The target is Calmodulin-like protein 3.

Target sequence: MADQLNEEQIAEFKEAFSLFDKDGDGTITTKELGTVMRSLGQNPTEAELQDMINEVDADGNGTIDFPEFLTMMARKMKDTDTEEELREAFRVFDKDGNGFISAAELRHVMTNLGEKLTDEEVDEMIREADTDGDGQVNYEEFVRMMTSQ

Starting minibinder sequence: NKYKEKFLKNIRKIAEILADDEENLVEGLFFYHKIFRFLRKVASPEGKRWIKLYVKSIVVDFFKERGISEKKLEKFLEVMDKLVDVILEIKSQ

Modelled complex:
């Protein structure tokens, strides 16, 4: 509940954004971002502000439009750490919760999604992740395969 | 930057798919941002097939939980599939 933007929150964000969009061009400066957030009852640190800005405007052009602003606010209200995200992803495949993904479980997921991969393609996917060669994928192997370099 | 351009392009597409229901629009934009962040910050190009299955699974669940039409689901999945390809290609460079 509290991790989602409801209709009232979107309207509040749009009104706050509009107060600082003085040219009416649909953007505000990154300097003004902190002021807008404080007007909405938030109290971001300078580091949090910079981190939010870097996520959507890494080239540093100095402006944020309303979709960018809404995205940042949604993130702040429901920020999930990487470890939790990876555990959620693993649970998509490990349906019985035994700590391993088997070829049978992978085929089950694929069937539910209407994917038509061959048994060899499924086996290949398991081999991609399975470093100890036991024919199954544990959480550690899954994380290694899924994570950004 | 390339990530920002791809993110913003798809926000408008997703908003069009879900525009007829404000709650679904809001939830869908949150959900899209979650997927984008996962692809940008977490996902590895080497895991592409696993990542596509993961993304498809959570999108299907999101739509089923909200009773959103299969036509809209298909459009949303098309956007996500292209997003995965693009983001992972950027990361492989």
């Amino acid at each position: 509940m509290a991790d989602q933007l409801n209709e009232e929150q979107i309207a509040e964000f749009k009104e706050a954004f509009s107060l600082f969009d003085k040219d009416g061009d649909g953007t505000i400066t990154t300097k003004e971002l902190g002021t807008v957030m404080r007007s909405l009852g938030q109290n971001p640190t300078e580091a949090e502000l910079q981190d939010m800005i870097n996520e959507v405007d890494a080239d540093g052009n100095g402006t944020i439009d309303f979709p960018e602003f809404l995205t940042m606010m949604a993130r702040k209200m429901k920020d999930t750490d990487t470890e939790e995200e990876l555990r959620e992803a693993f649970r998509v495949f490990d349906k019985d919760g035994n700590g391993f993904i088997s070829a049978a479980e992978l085929r089950h997921v694929m069937t539910n999604l209407g994917e038509k991969l061959t048994d060899e393609e499924v086996d290949e996917m398991i081999r991609e992740a399975d470093t100890d060669g036991d024919g199954q994928v544990n959480y550690e192997e899954f994380v290694r395969m899924m994570t950004s370099q | 930057n390339k990530y920002k351009e791809k993110f913003l392009k798809n926000i408008r597409k997703i908003a069009e798919i879900l525009a007829d229901d404000e709650e679904n629009l809001v939830e869908g934009l949150f959900f899209y941002h979650k997927i984008f962040r996962f692809l940008r910050k977490v996902a590895s190009p080497e895991g592409k097939r696993w990542i596509k299955l993961y993304v498809k699974s959570i999108v299907v669940d999101f739509f089923k939980e909200r009773g959103i039409s299969e036509k809209k689901l298909e459009k949303f999945l098309e956007v996500m599939d292209k997003l995965v390809d693009v983001i992972l290609e950027i990361k492989s460079q």

All structures and binding outcomes here are model predictions, and experiments might show something different.

What does p.Phe30Ser do in the binder's second helix?

Result: The variant outperforms the starting design in silico and becomes the running best. Phe30 has no lasting contact, whereas Ser30 rests against target Ser39 and hydrogen-bonds to the backbone of target Arg38 and Ser39. The binder shifts, bringing its first helix against target Ala11, Glu12 and Glu15. A smaller side chain probably allows this closer approach.

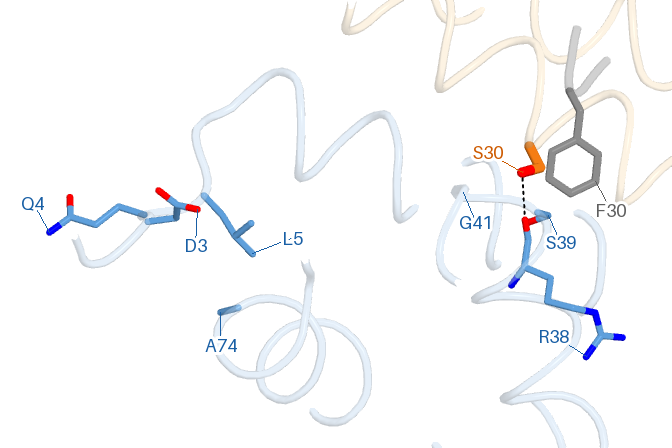
The p.Phe30Ser site, with the old side chain gray, the new one orange and target residues, including Arg38 and Ser39, blue. These views use one predicted model apiece and draw its polar contacts as dashes; the discussion ignores those that don't recur across predictions.

And p.Ser30Leu, at the same position?

Result: It underperforms the running best in silico, so Ser30 stays. Leucine loses serine's contacts, the binder moves, and its first helix gives up contacts with target Ala11 and Glu15. Like phenylalanine, leucine may be too bulky to sit so near the target backbone.

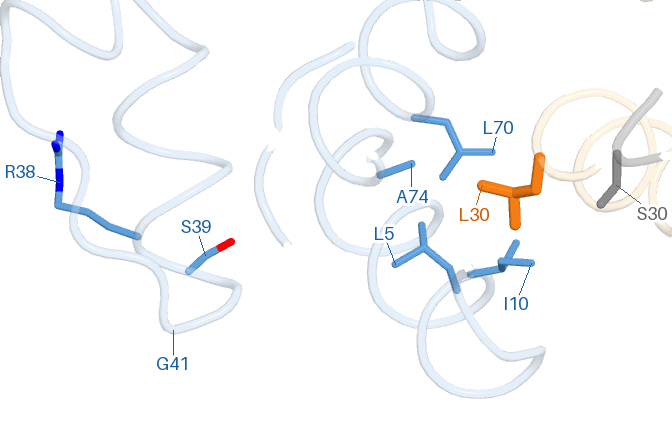
The p.Ser30Leu site with target Arg38, Ser39 and Gly41.

How does p.Arg49Asp fare in the third helix?

Result: In silico, it underperforms by a wide margin. Arg49 forms salt bridges with target Glu124 and Glu128 and lies against target Met125. The variant cannot be placed reliably, but repulsion between aspartate and those glutamates is a plausible cause.

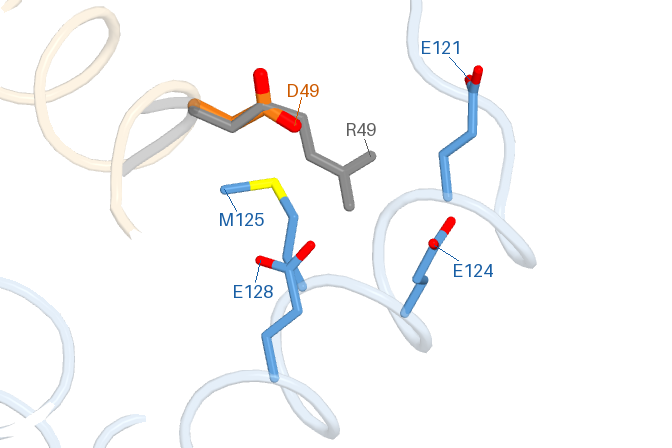
The p.Arg49Asp variant overlaid on the earlier pose, with target Glu124, Met125 and Glu128.

What follows from p.Lys4Leu in the first helix?

Result: The variant is about level with the running best, which keeps Lys4. Leucine still touches target Ala11 and trades a salt bridge with target Glu7 for packing against Glu8, perhaps an even exchange.

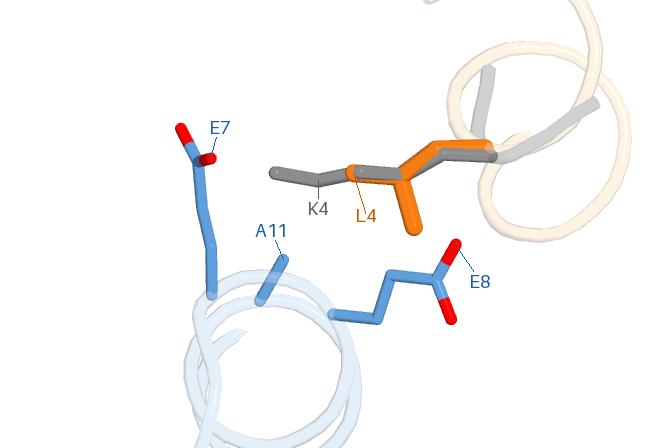
The p.Lys4Leu site with target Glu7, Glu8 and Ala11.

What about p.His33Arg in the second helix?

Result: Computed performance is essentially unchanged, and His33 stays. Both side chains lie against target Glu12 and Leu40. Arginine replaces the hydrogen bond to Glu12 with a salt bridge and bonds to the target backbone at Leu40 instead of Ser39, with no evident benefit.

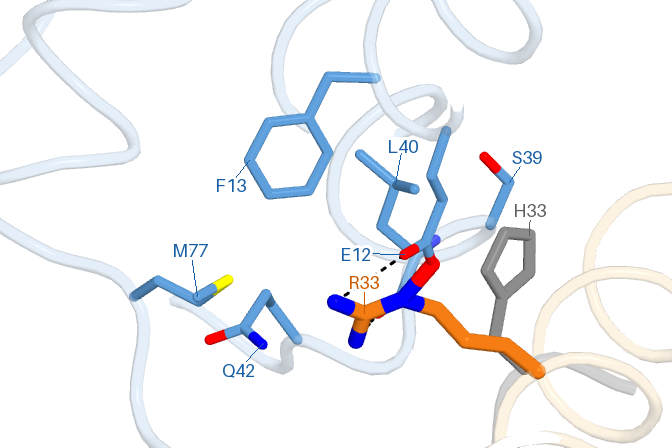
The p.His33Arg site with target Glu12, Ser39 and Leu40.

How does p.His33Phe compare?

Result: It too roughly matches the running best and is not kept. Phenylalanine loses histidine's hydrogen bonds but still meets target Glu12 and Leu40. All three residues share this packing, which suggests it matters more here than polar bonding.

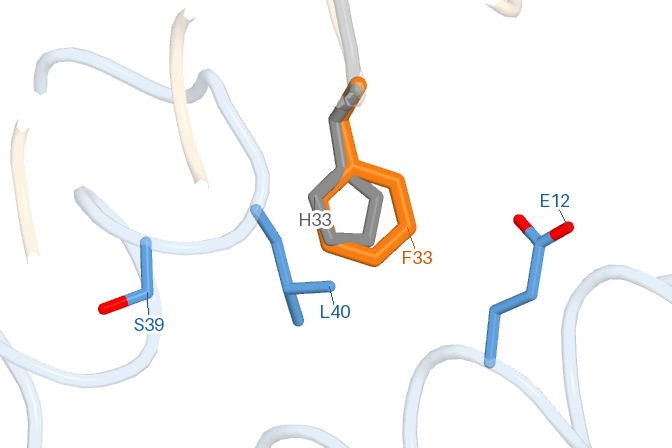
Target Glu12, Ser39 and Leu40 around the binder's p.His33Phe substitution.

What is the effect of p.Lys56Ser in the third helix?

Result: There is little difference in silico, and Lys56 remains. Serine still touches target Leu113 but loses the hydrogen bond to its backbone and the salt bridge with target Glu115. Those polar links appear dispensable, though new contacts elsewhere may compensate.

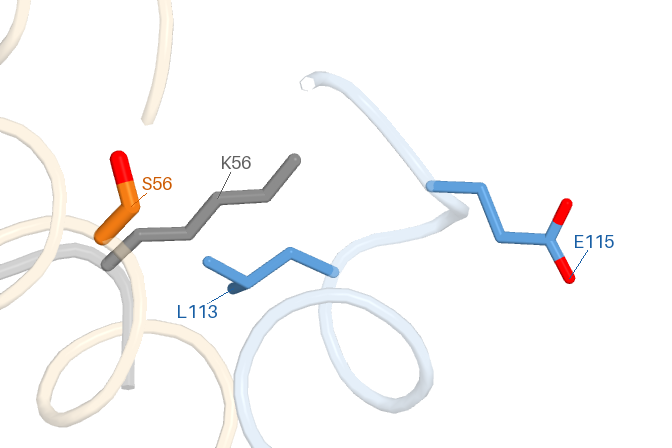
The p.Lys56Ser site with target Leu113 and Glu115.

What happens with p.Gly47Lys, in the loop between the second and third helices?

Result: This variant underperforms in silico. Gly47 only grazes target Met145, and lysine makes fuller contact, but binder Trp50 loses touch with target Ile126 and Val137. The added side chain may disturb how the nearby tryptophan is seated.

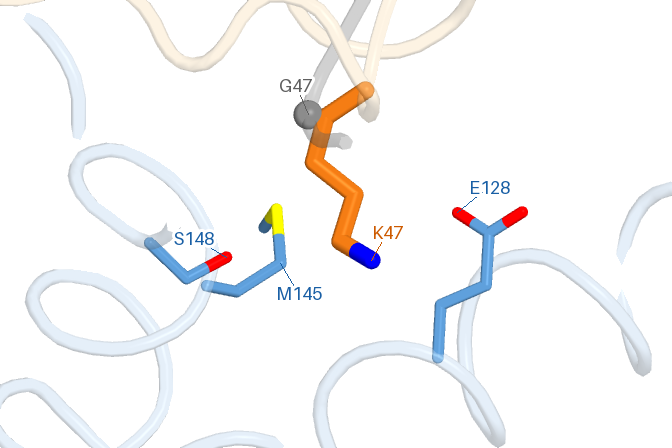
The p.Gly47Lys site with target Glu128, Met145 and Ser148.

And p.Glu46Leu, in the same loop?

Result: Performance holds about steady in the model, and Glu46 is retained. A hydrogen bond to target Ser148 gives way to glancing contact with target Glu128 and Met145, so that bond seems to contribute little.

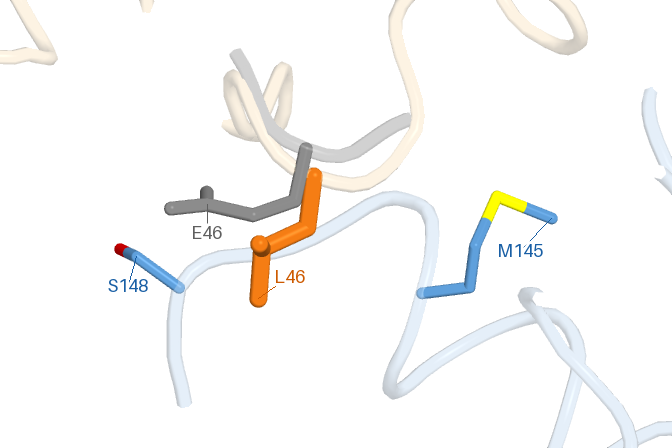
The p.Glu46Leu site with target Met145 and Ser148.

What does p.Trp50Ile do in the third helix?

Result: It greatly underperforms the running best in silico. Trp50 fills a hydrophobic target pocket whose lining includes Phe93, Ile101, Leu106, Met125, Phe142 and Met145, and it hydrogen-bonds to the backbone of Met125. No dependable binding arrangement emerges with isoleucine, which is probably too small for the pocket and also lacks tryptophan's ring NH.

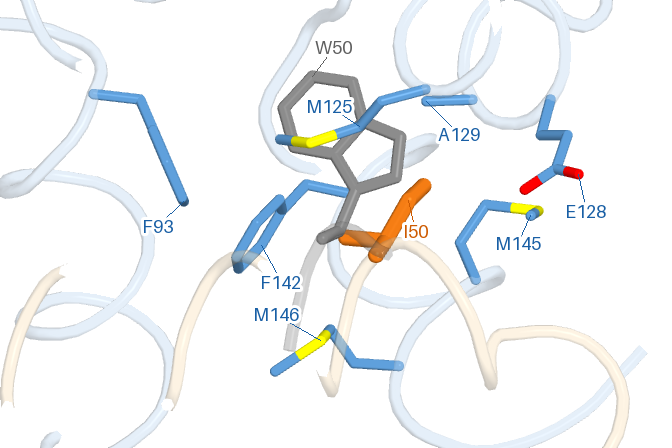
The p.Trp50Ile site with target Phe93, Met125, Phe142 and Met145.

How does p.Arg40Lys fare in the second helix?

Result: In silico, the variant outperforms the running best and takes its place, carrying Lys40 alongside Ser30. Either residue forms a salt bridge with target Glu8, so the local contacts do not explain the gain. Elsewhere, binder Ser44 adds hydrogen bonds to the backbone of target Met145 and Met146, while binder Lys56 loses its bond to target Leu113.

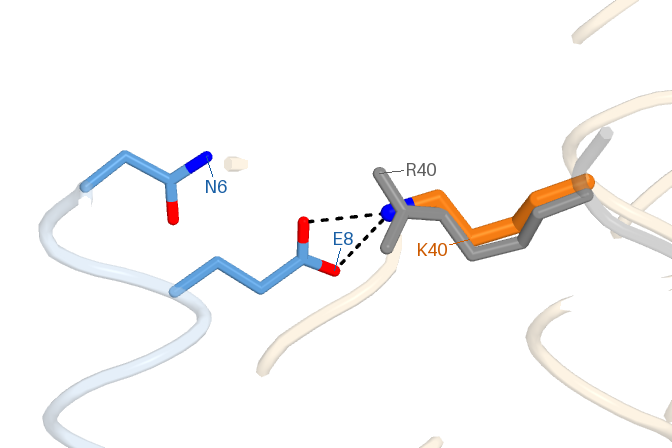
The p.Arg40Lys site with target Asn6 and Glu8.

What about p.Glu27Arg, earlier in that helix?

Result: The substitution underperforms in silico. Glu27 just brushes target Arg38, and arginine finds no stable partner. So small a change in contacts explains little, although a positive charge near Arg38 could turn attraction into repulsion.

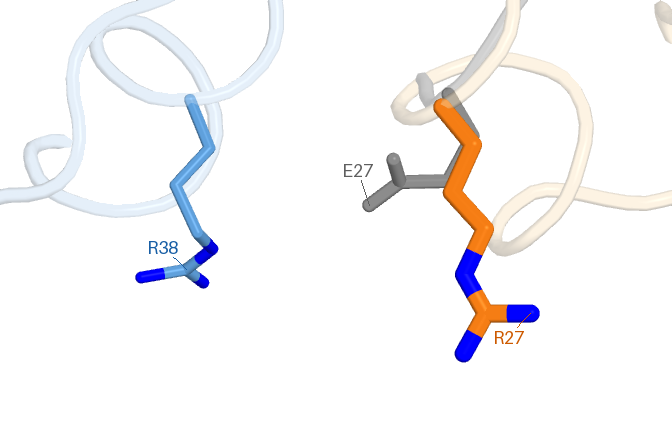
The p.Glu27Arg site with target Arg38.

What follows from p.Leu53Arg in the third helix?

Result: The design underperforms heavily in silico. Leu53 nestles among target Phe93, Val109, Met110 and Leu113, while the variant's position on the target is uncertain. Burying a charge among these nonpolar side chains is likely to be costly.

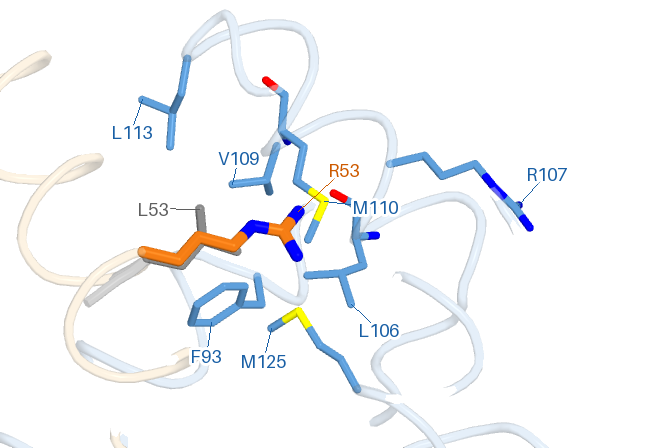
The p.Leu53Arg variant overlaid on the earlier pose, with target Phe93, Val109, Met110 and Leu113.

How does p.Lys41Arg compare, near the end of the second helix?

Result: It performs on a par with the running best, which keeps Lys41. Arginine preserves the salt bridge with target Glu85 and the hydrogen bond to target Thr82, though not the bond to the backbone of target Thr80. Either positive side chain seems to serve.

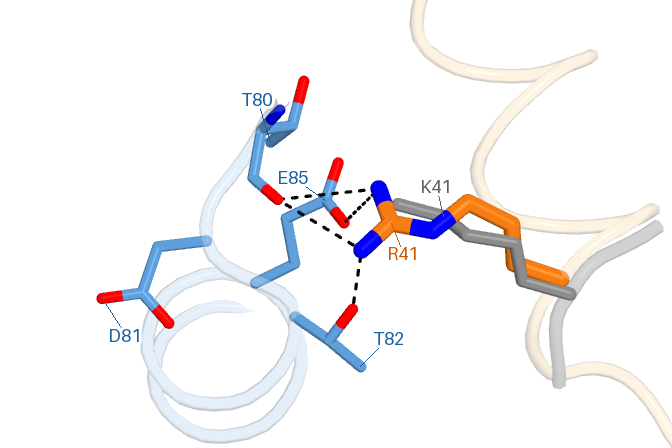
The p.Lys41Arg site with target Thr80, Thr82 and Glu85.

What is the effect of p.Phe36Lys in the second helix?

Result: This variant outperforms in silico, and Lys36 joins Ser30 and Lys40 in the running best. Phenylalanine hardly reaches target Glu8, whereas lysine forms salt bridges with target Glu8 and Glu12. Contacts along the binder's first helix also rearrange. A positive charge probably suits this acidic surface better than an aromatic ring does.

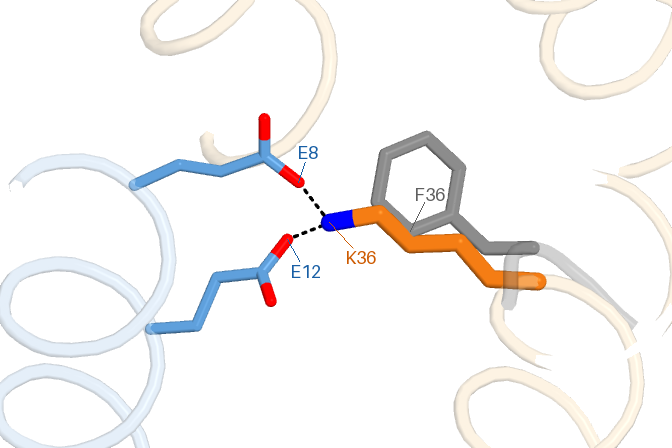
The p.Phe36Lys site with target Glu8 and Glu12.

What happens with p.Ile11Arg in the first helix?

Result: By a large margin, it underperforms in silico. Ile11 lies against target Glu12 and Glu15, yet arginine yields no trustworthy model of the complex despite its complementary charge. The position may need compact packing, but the cause is unresolved.

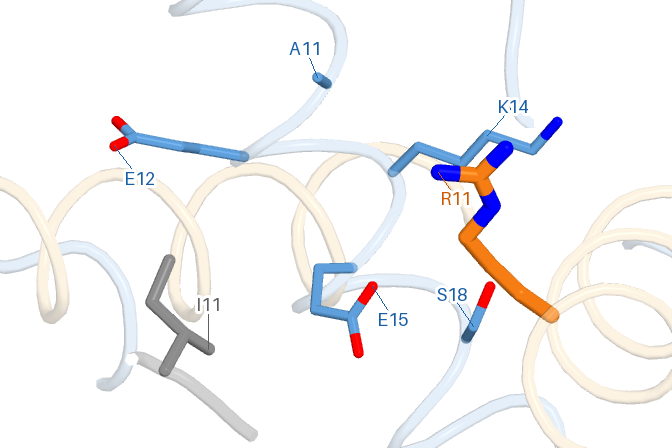
The p.Ile11Arg variant overlaid on the earlier pose, with target Ala11, Glu12 and Glu15.

What does p.Leu29Phe do in the second helix?

Result: The variant underperforms sharply in silico. Phenylalanine keeps leucine's contact with target Ser39 and also reaches target Leu19, while binder Ser44 loses a hydrogen bond to the backbone of target Met146. The ring may crowd the site, but these contacts do not account for so large a drop.

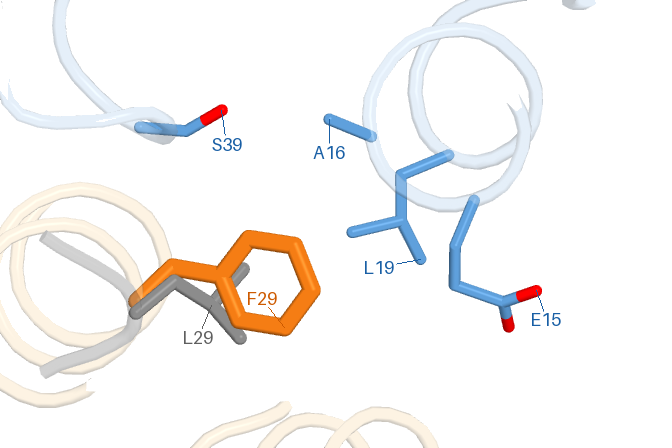
The p.Leu29Phe site with target Leu19 and Ser39.

And p.Phe38Val, further along that helix?

Result: It underperforms the running best in silico, so Phe38 stays. Phenylalanine spans target Glu85 and Leu86, but valine reaches only Glu85. Binder Lys41 also loses its links to target Thr82 and Glu85, suggesting that the larger side chain helps hold this region in place.

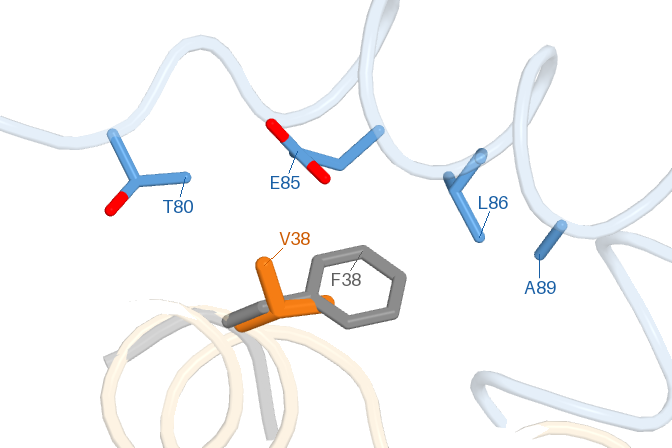
The p.Phe38Val site with target Glu85, Leu86 and Ala89.

Which design is best overall?

It is p.Phe30Ser/p.Phe36Lys/p.Arg40Lys, which far outperforms the starting design in silico and has a confidently predicted interface.

Final sequence: NKYKEKFLKNIRKIAEILADDEENLVEGLSFYHKIKRFLKKVASPEGKRWIKLYVKSIVVDFFKERGISEKKLEKFLEVMDKLVDVILEIKSQ

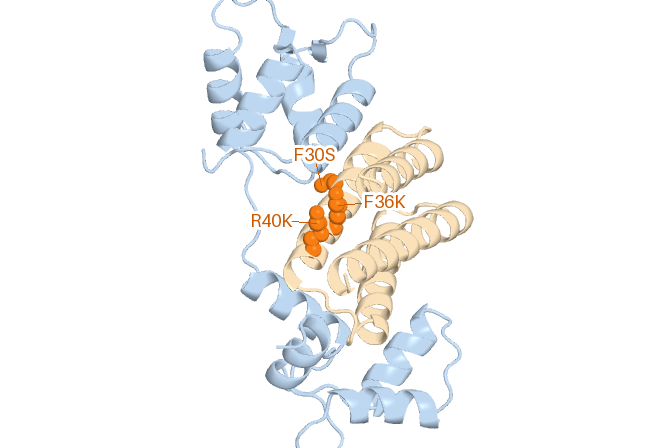
The whole final complex, with the target pale blue, the binder pale orange and the side chains that differ from the start as orange spheres.

What does this target want from a binder?

The predictions favor hydrophobic anchors on the binder's third helix: a large aromatic Trp50 in the pocket around target Phe93 and Met125, and a nonpolar Leu53 beside it. Elsewhere on the binder, they favor aliphatic Ile11 and Leu29, the reach of Phe38, and small residues at Ser30, next to the target backbone, and Gly47, in the loop.

They also favor positive charge facing particular acidic patches, with binder Lys36 and Lys40 near target Glu8 and binder Arg49 near target Glu124 and Glu128, although the final model shows Arg49 only against target Met125. Binder Glu27 supplies a negative charge, pairing with target Arg38 in that model. Binder positions 4, 33, 41, 46 and 56 tolerate the substitutions tried.

The predictions argue against shrinking binder Trp50 or Phe38, adding bulk at positions 29, 30 or 47, reversing the charge at 27 or 49, and putting arginine at 11 or 53.